The target is a DUF7674 family protein from Sphingobacterium.

Target sequence: MKEEFLDEDYRDSITFQMGRFKRFIQQAIAKNDLNAFDVMVDFLTKNLPLVDKRVQNAVYLSFLGKLDFSENPDLKKRLGQHLGEAYTDIENYNNSPRNNRGTE

Starting minibinder sequence: MSPEEIIRQAEEVIDAILPDESDREEARRELRAVEEVLRSGGAEAARELRRRQARRRPDSPAYLLILFIIDLVASIA

All structures and binding effects here are computed estimates that only experiments could confirm.

## Variant 1: I17M and F68L

I17M with F68L vs. the running best, initially the starting design: predicted weaker. Met17 in the binder's first helix keeps the contacts of Ile17. In the fourth helix, Phe68 lies among target Met18, Phe21, Met40, Phe43 and Leu44, whereas leucine reaches only Met18 and Phe21. An underfilled hydrophobic pocket is the likelier cause, and neither edit is kept.

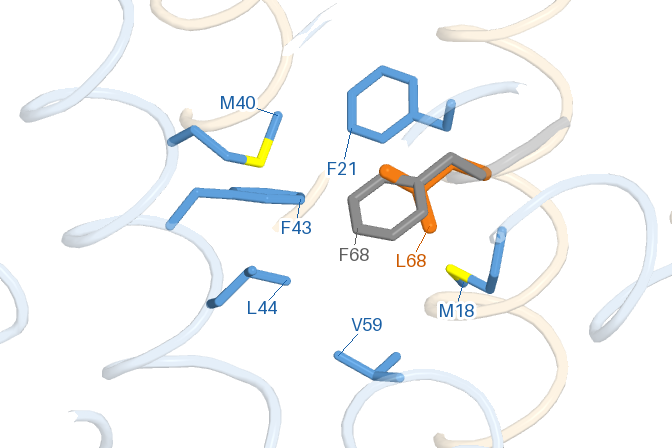
F68L near target Met18, Phe21, Met40, Phe43 and Leu44, with the old side chain gray, the new one orange and target residues blue. Only one of the repeated predictions is pictured each time, with dashes for its possible hydrogen bonds; the description keeps to bonds found in a majority of the models.

## Variant 2: I17R and S75I

In silico, I17R with S75I should sharply lower affinity. No reliable binding geometry emerges, so the explanation rests on the old contacts. Arginine would bring a charge against target Phe24, Ile25, Ala36 and Met40, while isoleucine lacks the hydroxyl of binder Ser75, a residue that hydrogen-bonds to target Asp52. Both edits are dropped.

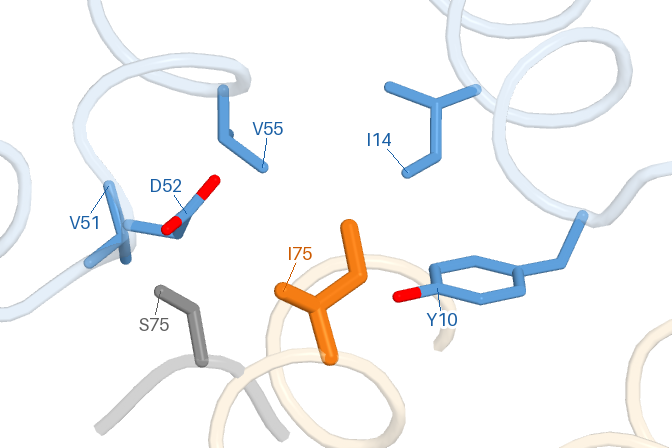
S75I near target Val51, Asp52 and Val55.

## Variant 3: Q9L and L18P

Q9L with L18P is predicted to render the binder far less potent, again without a dependable model of the complex. Leucine cannot reproduce the hydrogen bond from binder Gln9 to target Asn47. Binder Leu18 has no lasting target contact, but proline could distort the loop after the first helix. The running best stands.

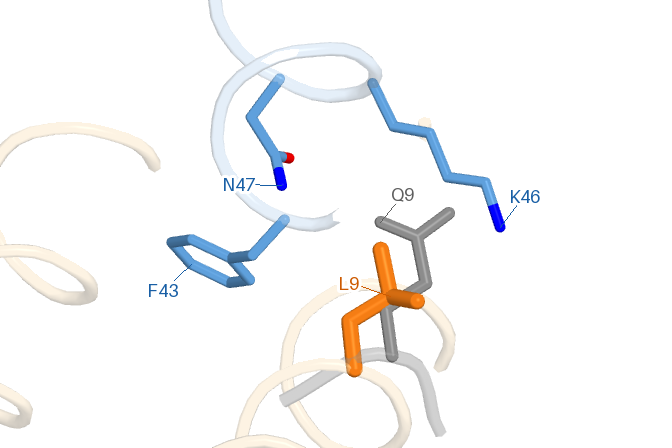
Q9L near target Phe43, Lys46 and Asn47.

## Variant 4: E12R and P58D

Following E12R and P58D, predicted binding is enhanced. Binder Glu12 only grazes target Val39, whereas Arg12 forms a salt bridge with target Asp42, despite the nearby positive charge of target Lys46. In the binder's loop, Asp58 loses the backbone hydrogen bond from Pro58 to target Arg20, though its charge may suit that basic neighborhood. Either edit could be responsible, and both enter the running best.

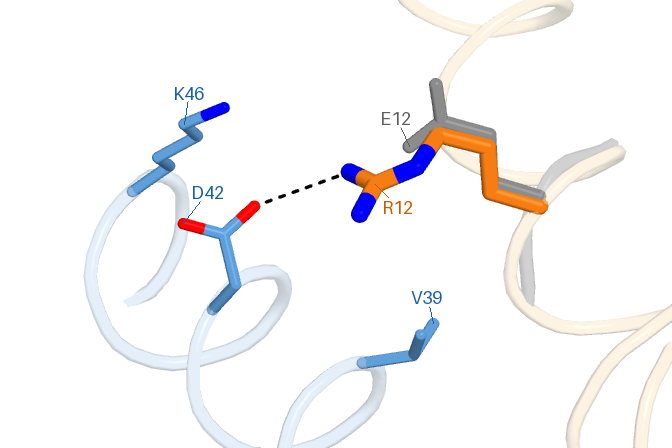
E12R near target Val39, Asp42 and Lys46.

## Variant 5: D59S and L65W

D59S with L65W vs. the running best: predicted much weaker. Serine removes the salt bridge from binder Asp59 to target Arg20. Trp65 extends beyond target Phe21 to Met40 and Phe43, but binder Phe68 loses Met40 and binder Arg12 loses its salt bridge. Lost charge pairing and a crowded core are both plausible, and the pair is discarded.

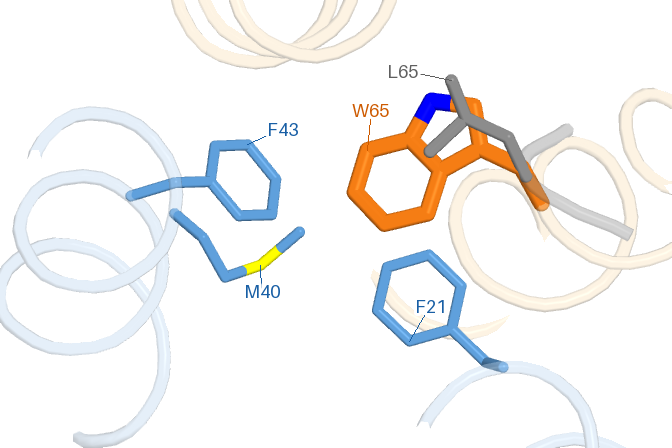
L65W near target Phe21, Met40 and Phe43.

## Variant 6: I17Y and P61Y

In silico, I17Y with P61Y should lower affinity. Binder Tyr17 adds contacts with target Phe24 and Ala28 and a hydrogen bond to the Ala36 backbone. Binder Tyr61 stays against target Phe24 and hydrogen-bonds to Gln27. However, binder Phe68 again loses target Met40, so the larger rings may disturb the fit nearby. Neither is retained.

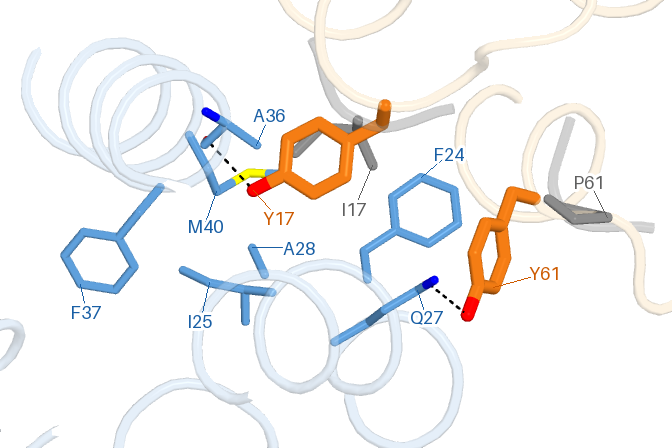
I17Y and P61Y near target Phe24, Ile25, Gln27, Ala28, Ala36 and Met40.

## Variant 7: D58P and I76V

D58P with I76V is expected to render the binder less potent. Restoring binder Pro58 recovers the backbone hydrogen bond to target Arg20 but removes a negative charge. Near the binder's C-terminus, the shorter Val76 keeps target Leu50 and gives up Asn47 and Val51. Either loss could matter, and Asp58 and Ile76 stay in the binder.

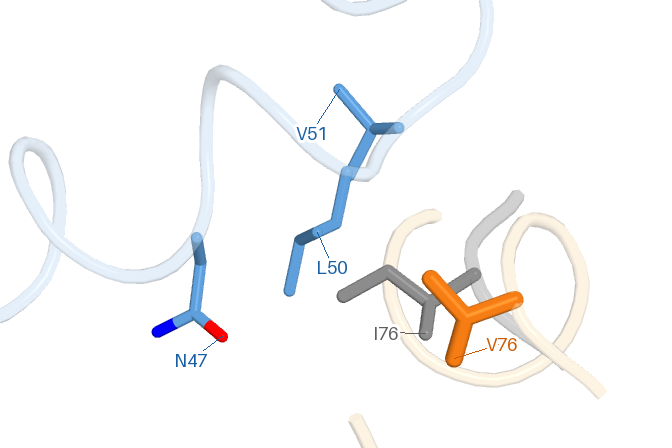
I76V near target Asn47, Leu50 and Val51.

## Variant 8: Q9S and I76V

Following Q9S and I76V, modelled binding is essentially unaltered. Binder Ser9, like glutamine, touches target Phe43 and hydrogen-bonds to Asn47. Binder Val76 only skims target Leu50 and Val51, while binder Ile6 gains Phe43 and Asn47. Valine's tolerance here hints that D58P caused the previous decline, though neither variant isolates it. The running best is unchanged.

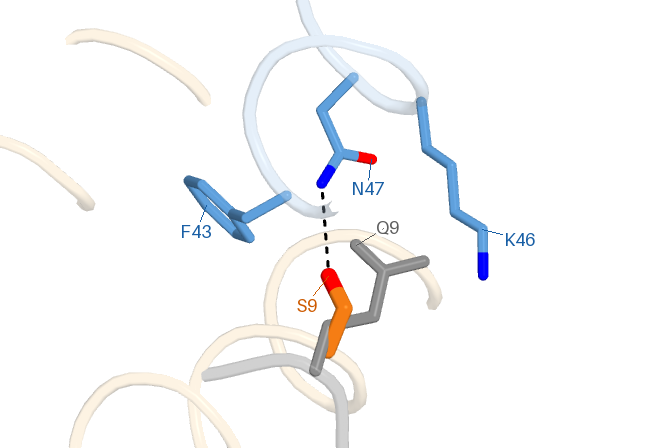
Q9S near target Phe43, Lys46 and Asn47.

## Variant 9: R52M and P61W

R52M with P61W vs. the running best: predicted much weaker. Binder position 52 makes no persistent target contact with either side chain. Trp61 adds target Phe21 and Arg23 to the proline's contact with Phe24, so lost contacts do little to explain the result. As with tyrosine, a large ring may fit poorly at the start of the fourth helix. Both edits are dropped.

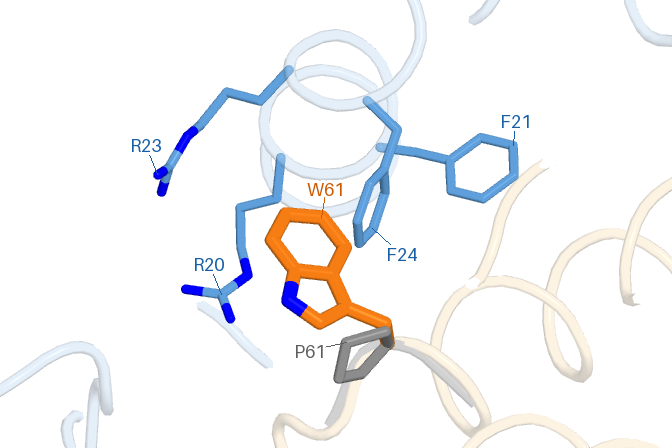
P61W near target Arg20, Phe21, Arg23 and Phe24, with the old binder laid onto the new pose.

## Variant 10: M1S, R50A and D71I

In silico, M1S, R50A and D71I together should raise affinity. Binder Ile71 replaces a charge beside target Ile14 and also reaches Met18, a better chemical match for that nonpolar surface. In the third helix, Ala50 trades arginine's hydrogen bond to target Ser13 for contact with Tyr10, perhaps allowing a closer approach. Binder Ser1 loosens its hold on target Leu50. The individual contributions are unresolved, and all three edits join the running best.

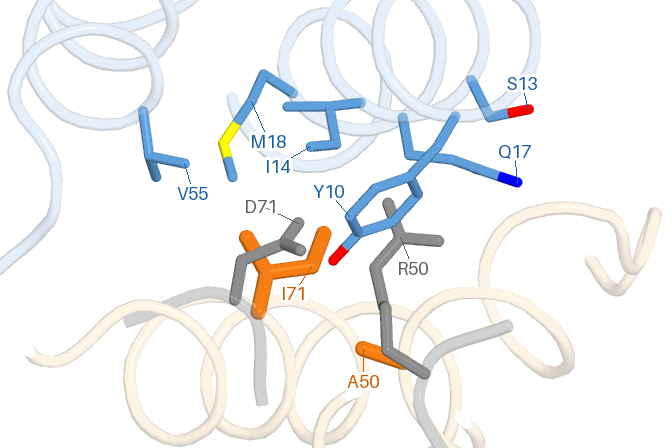
D71I and R50A near target Tyr10, Ser13, Ile14 and Met18.

## Variant 11: I76M and A77L

I76M with A77L is predicted to render the binder neither more nor less potent. Binder Met76 settles against target Leu50 and Val51, which isoleucine now only brushes, while Leu77 loses alanine's backbone hydrogen bond to target Leu50. The effects may cancel, or the tail may simply be permissive. Neither edit is carried forward.

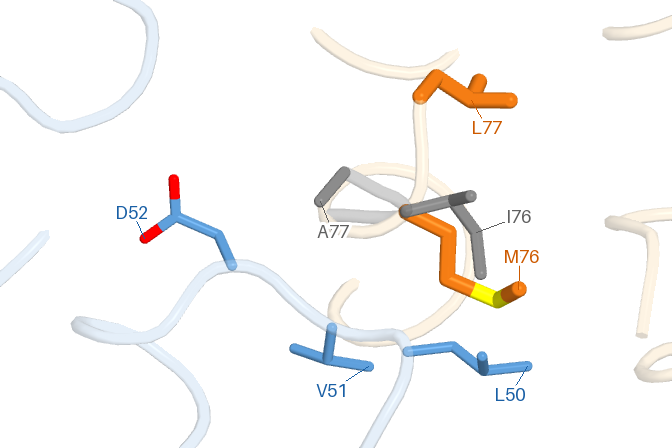
I76M and A77L near target Leu50, Val51 and Asp52.

## Variant 12: D58K, S75N and A77G

Following D58K, S75N and A77G, predicted binding is reduced. All three positions keep their backbone hydrogen bonds, but binder Lys58 brings a positive charge near target Arg20, and Asn75 loses serine's contacts with target Phe5 and Val51. Binder Arg56 and Tyr63 also lose hydrogen bonds to target Gln17. Charge repulsion or poorer seating could be responsible, and the edits are set aside.

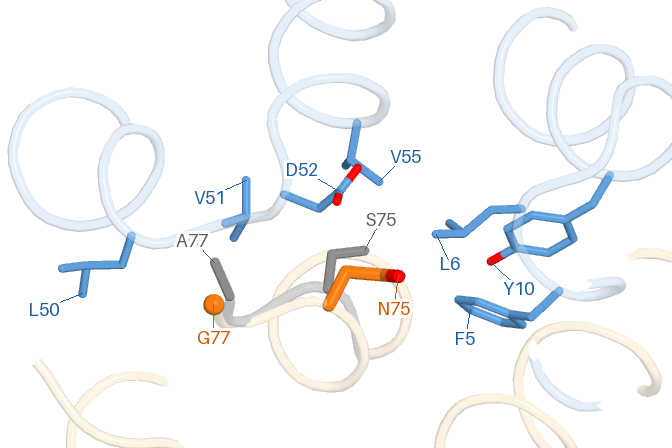
S75N and A77G near target Phe5, Leu50, Val51, Asp52 and Val55.

## Variant 13: A50K and I69Q

A50K with I69Q vs. the running best: predicted much weaker. Binder Lys50 loses alanine's contact with target Tyr10, and polar Gln69 loses isoleucine's contact with target Phe43. The binder shifts, and a new salt bridge from its Asp58 to target Arg20 apparently cannot make up for the lost nonpolar contacts. The running best stands.

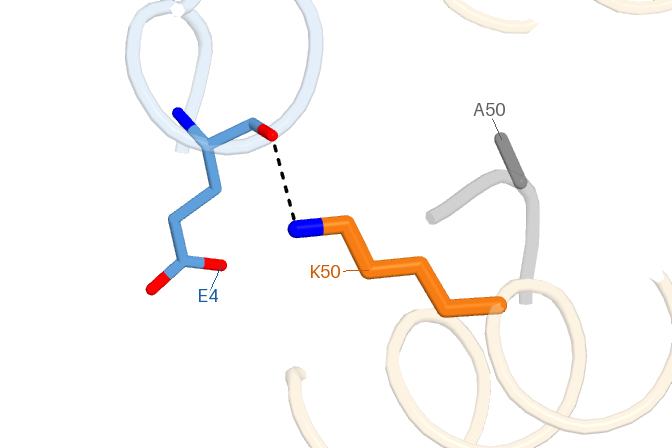
A50K with target Glu4, the old binder laid onto the new pose.

## Variant 14: A50M and S75K

In silico, A50M with S75K should greatly lower affinity. Binder Met50 makes only glancing contact with target Tyr10. Binder Lys75 gains a salt bridge to target Asp52, but sits near positive Arg54 and loses Phe5 and Val51. Hydrogen bonds to target Gln17 also disappear, suggesting that longer side chains unseat this side of the binder. Neither edit is kept.

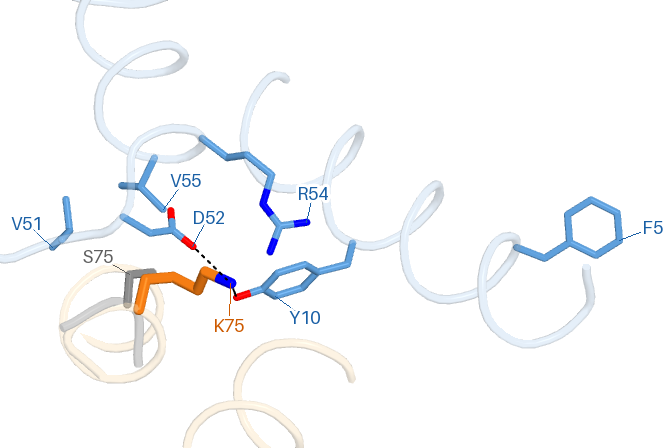
S75K near target Phe5, Tyr10, Val51, Asp52, Arg54 and Val55.

## Variant 15: E5Q, V13F and S75I

E5Q, V13F and S75I are expected to render the binder far less potent. Binder position 5 remains without a stable contact. Phe13 spreads from target Phe43 to Phe21, Val39 and Met40, possibly crowding binder Phe68, which loses Met40. Binder Ile75 loses target Phe5 and the backbone hydrogen bond to Asp52. All three are discarded.

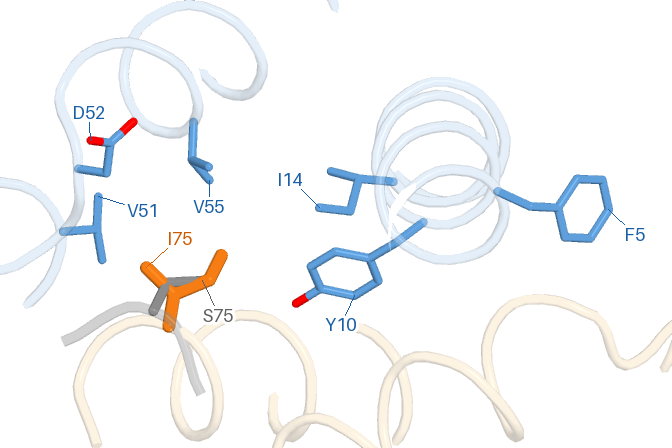
S75I near target Phe5, Val51, Asp52 and Val55.

## Variant 16: L64E and S75R

Following L64E and S75R, computed binding is reduced. Binder Glu64 forms salt bridges with target Arg20 and Arg23 but gives up leucine's contact with Phe24. Binder Arg75 reaches target Tyr10 and Ile14, losing Phe5, Val55 and the backbone bond to Asp52. Backbone bonds to target Gln17 also go. The new charge pairs seem not to offset these losses, and the running best is unchanged.

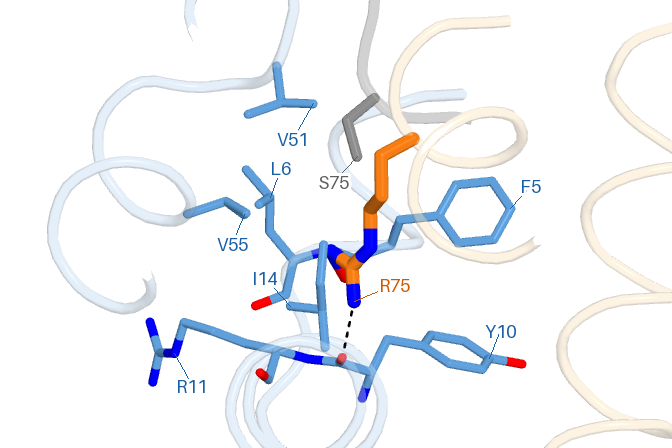
S75R near target Phe5, Tyr10, Ile14, Val51 and Val55.

## Variant 17: E30R and I70L

E30R with I70L vs. the running best: predicted stronger. Neither position, in the binder's second and fourth helices respectively, has a lasting target contact before or after. Binder Leu72 gains target Val51, but that also occurs in variants that do not improve, so the contacts leave this result unexplained. Both edits are carried forward.

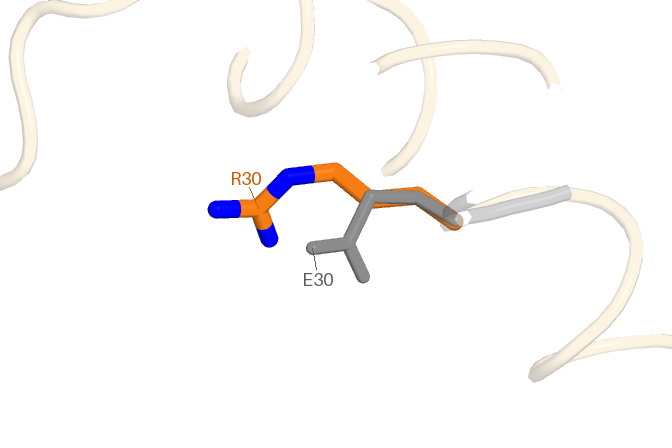
E30R, with no target residue close enough to be drawn.

## Variant 18: R51I and F68W

In silico, R51I with F68W should sharply lower affinity. Binder Ile51 keeps target Tyr10 but loses arginine's reach to Phe5. Binder Trp68 touches the same pocket residues as phenylalanine, so any strain from its larger ring is not evident in the contacts. Either edit may be costly, and both are dropped.

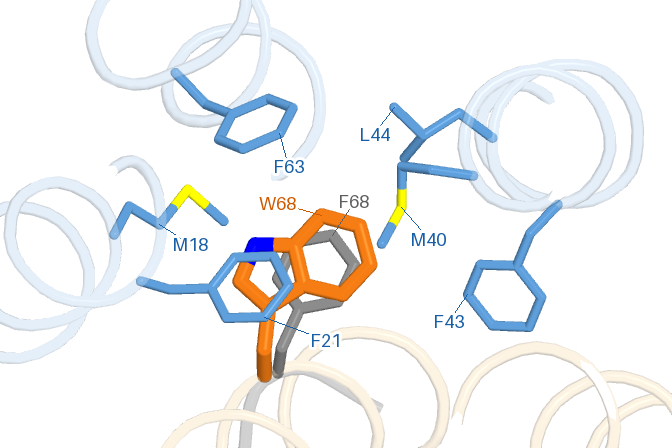
F68W near target Met18, Phe21, Met40, Phe43 and Leu44.

## Variant 19: R12Y and R57L

R12Y with R57L is predicted to leave the binder about equally potent. Binder Tyr12 only grazes target Val39, giving up both the salt bridge to Asp42 and the repulsion from Lys46. Binder Leu57 rests on target Phe16, as arginine does. The salt bridge therefore appears dispensable in this setting. The running best stands.

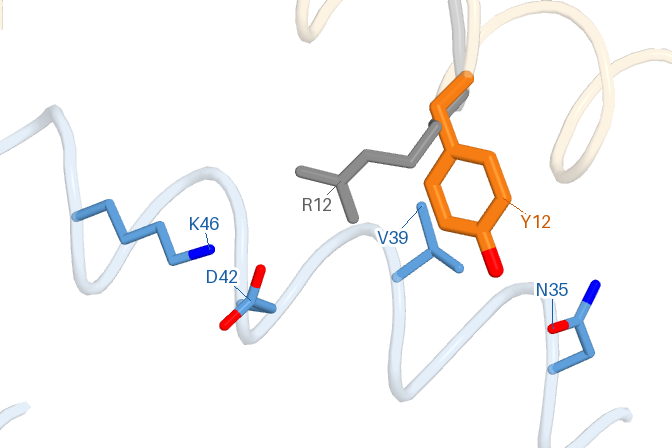
R12Y near target Val39, Asp42 and Lys46.

## The overall best and what the target favors

Variant 17 is the overall best, with a confidently modelled interface and much stronger predicted binding than the start. It carries M1S, E12R, E30R, R50A, P58D, I70L and D71I.

Final sequence: SSPEEIIRQAERVIDAILPDESDREEARRRLRAVEEVLRSGGAEAARELARRQARRRDDSPAYLLILFILILVASIA

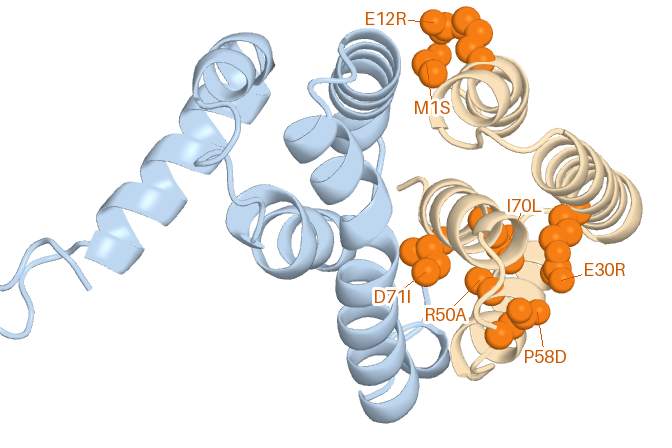
The whole final complex, with the target pale blue, the binder pale orange and side chains that differ from the start as orange spheres.

The predictions favor a closely fitted hydrophobic core, although every preference is inferred from combined edits. Binder Phe68 fills the pocket of target Met18, Phe21, Met40, Phe43 and Leu44. Around it, aliphatic side chains suit binder positions 13, 17, 64, 65, 71 and 72, with Ile71 covering target Ile14 and Met18. Compact residues are favored at binder Ala50, Pro61 and Ser75; every variant that enlarges one of them fares worse.

At the rim, the predictions favor acidic binder residues at 58 and 59 near target Arg20, a hydrogen-bonding side chain at binder position 9 for target Asn47, and the long binder Arg51 against target Phe5 and Tyr10. Hydrogen bonds to target Gln17 and the Asp52 backbone are worth preserving, while binder positions 12, 57, 76 and 77 appear more tolerant.

The changes to avoid are resizing binder Phe68, crowding the core with more aromatic rings, placing charges against nonpolar target surface, and trading a snug fit for a new salt bridge.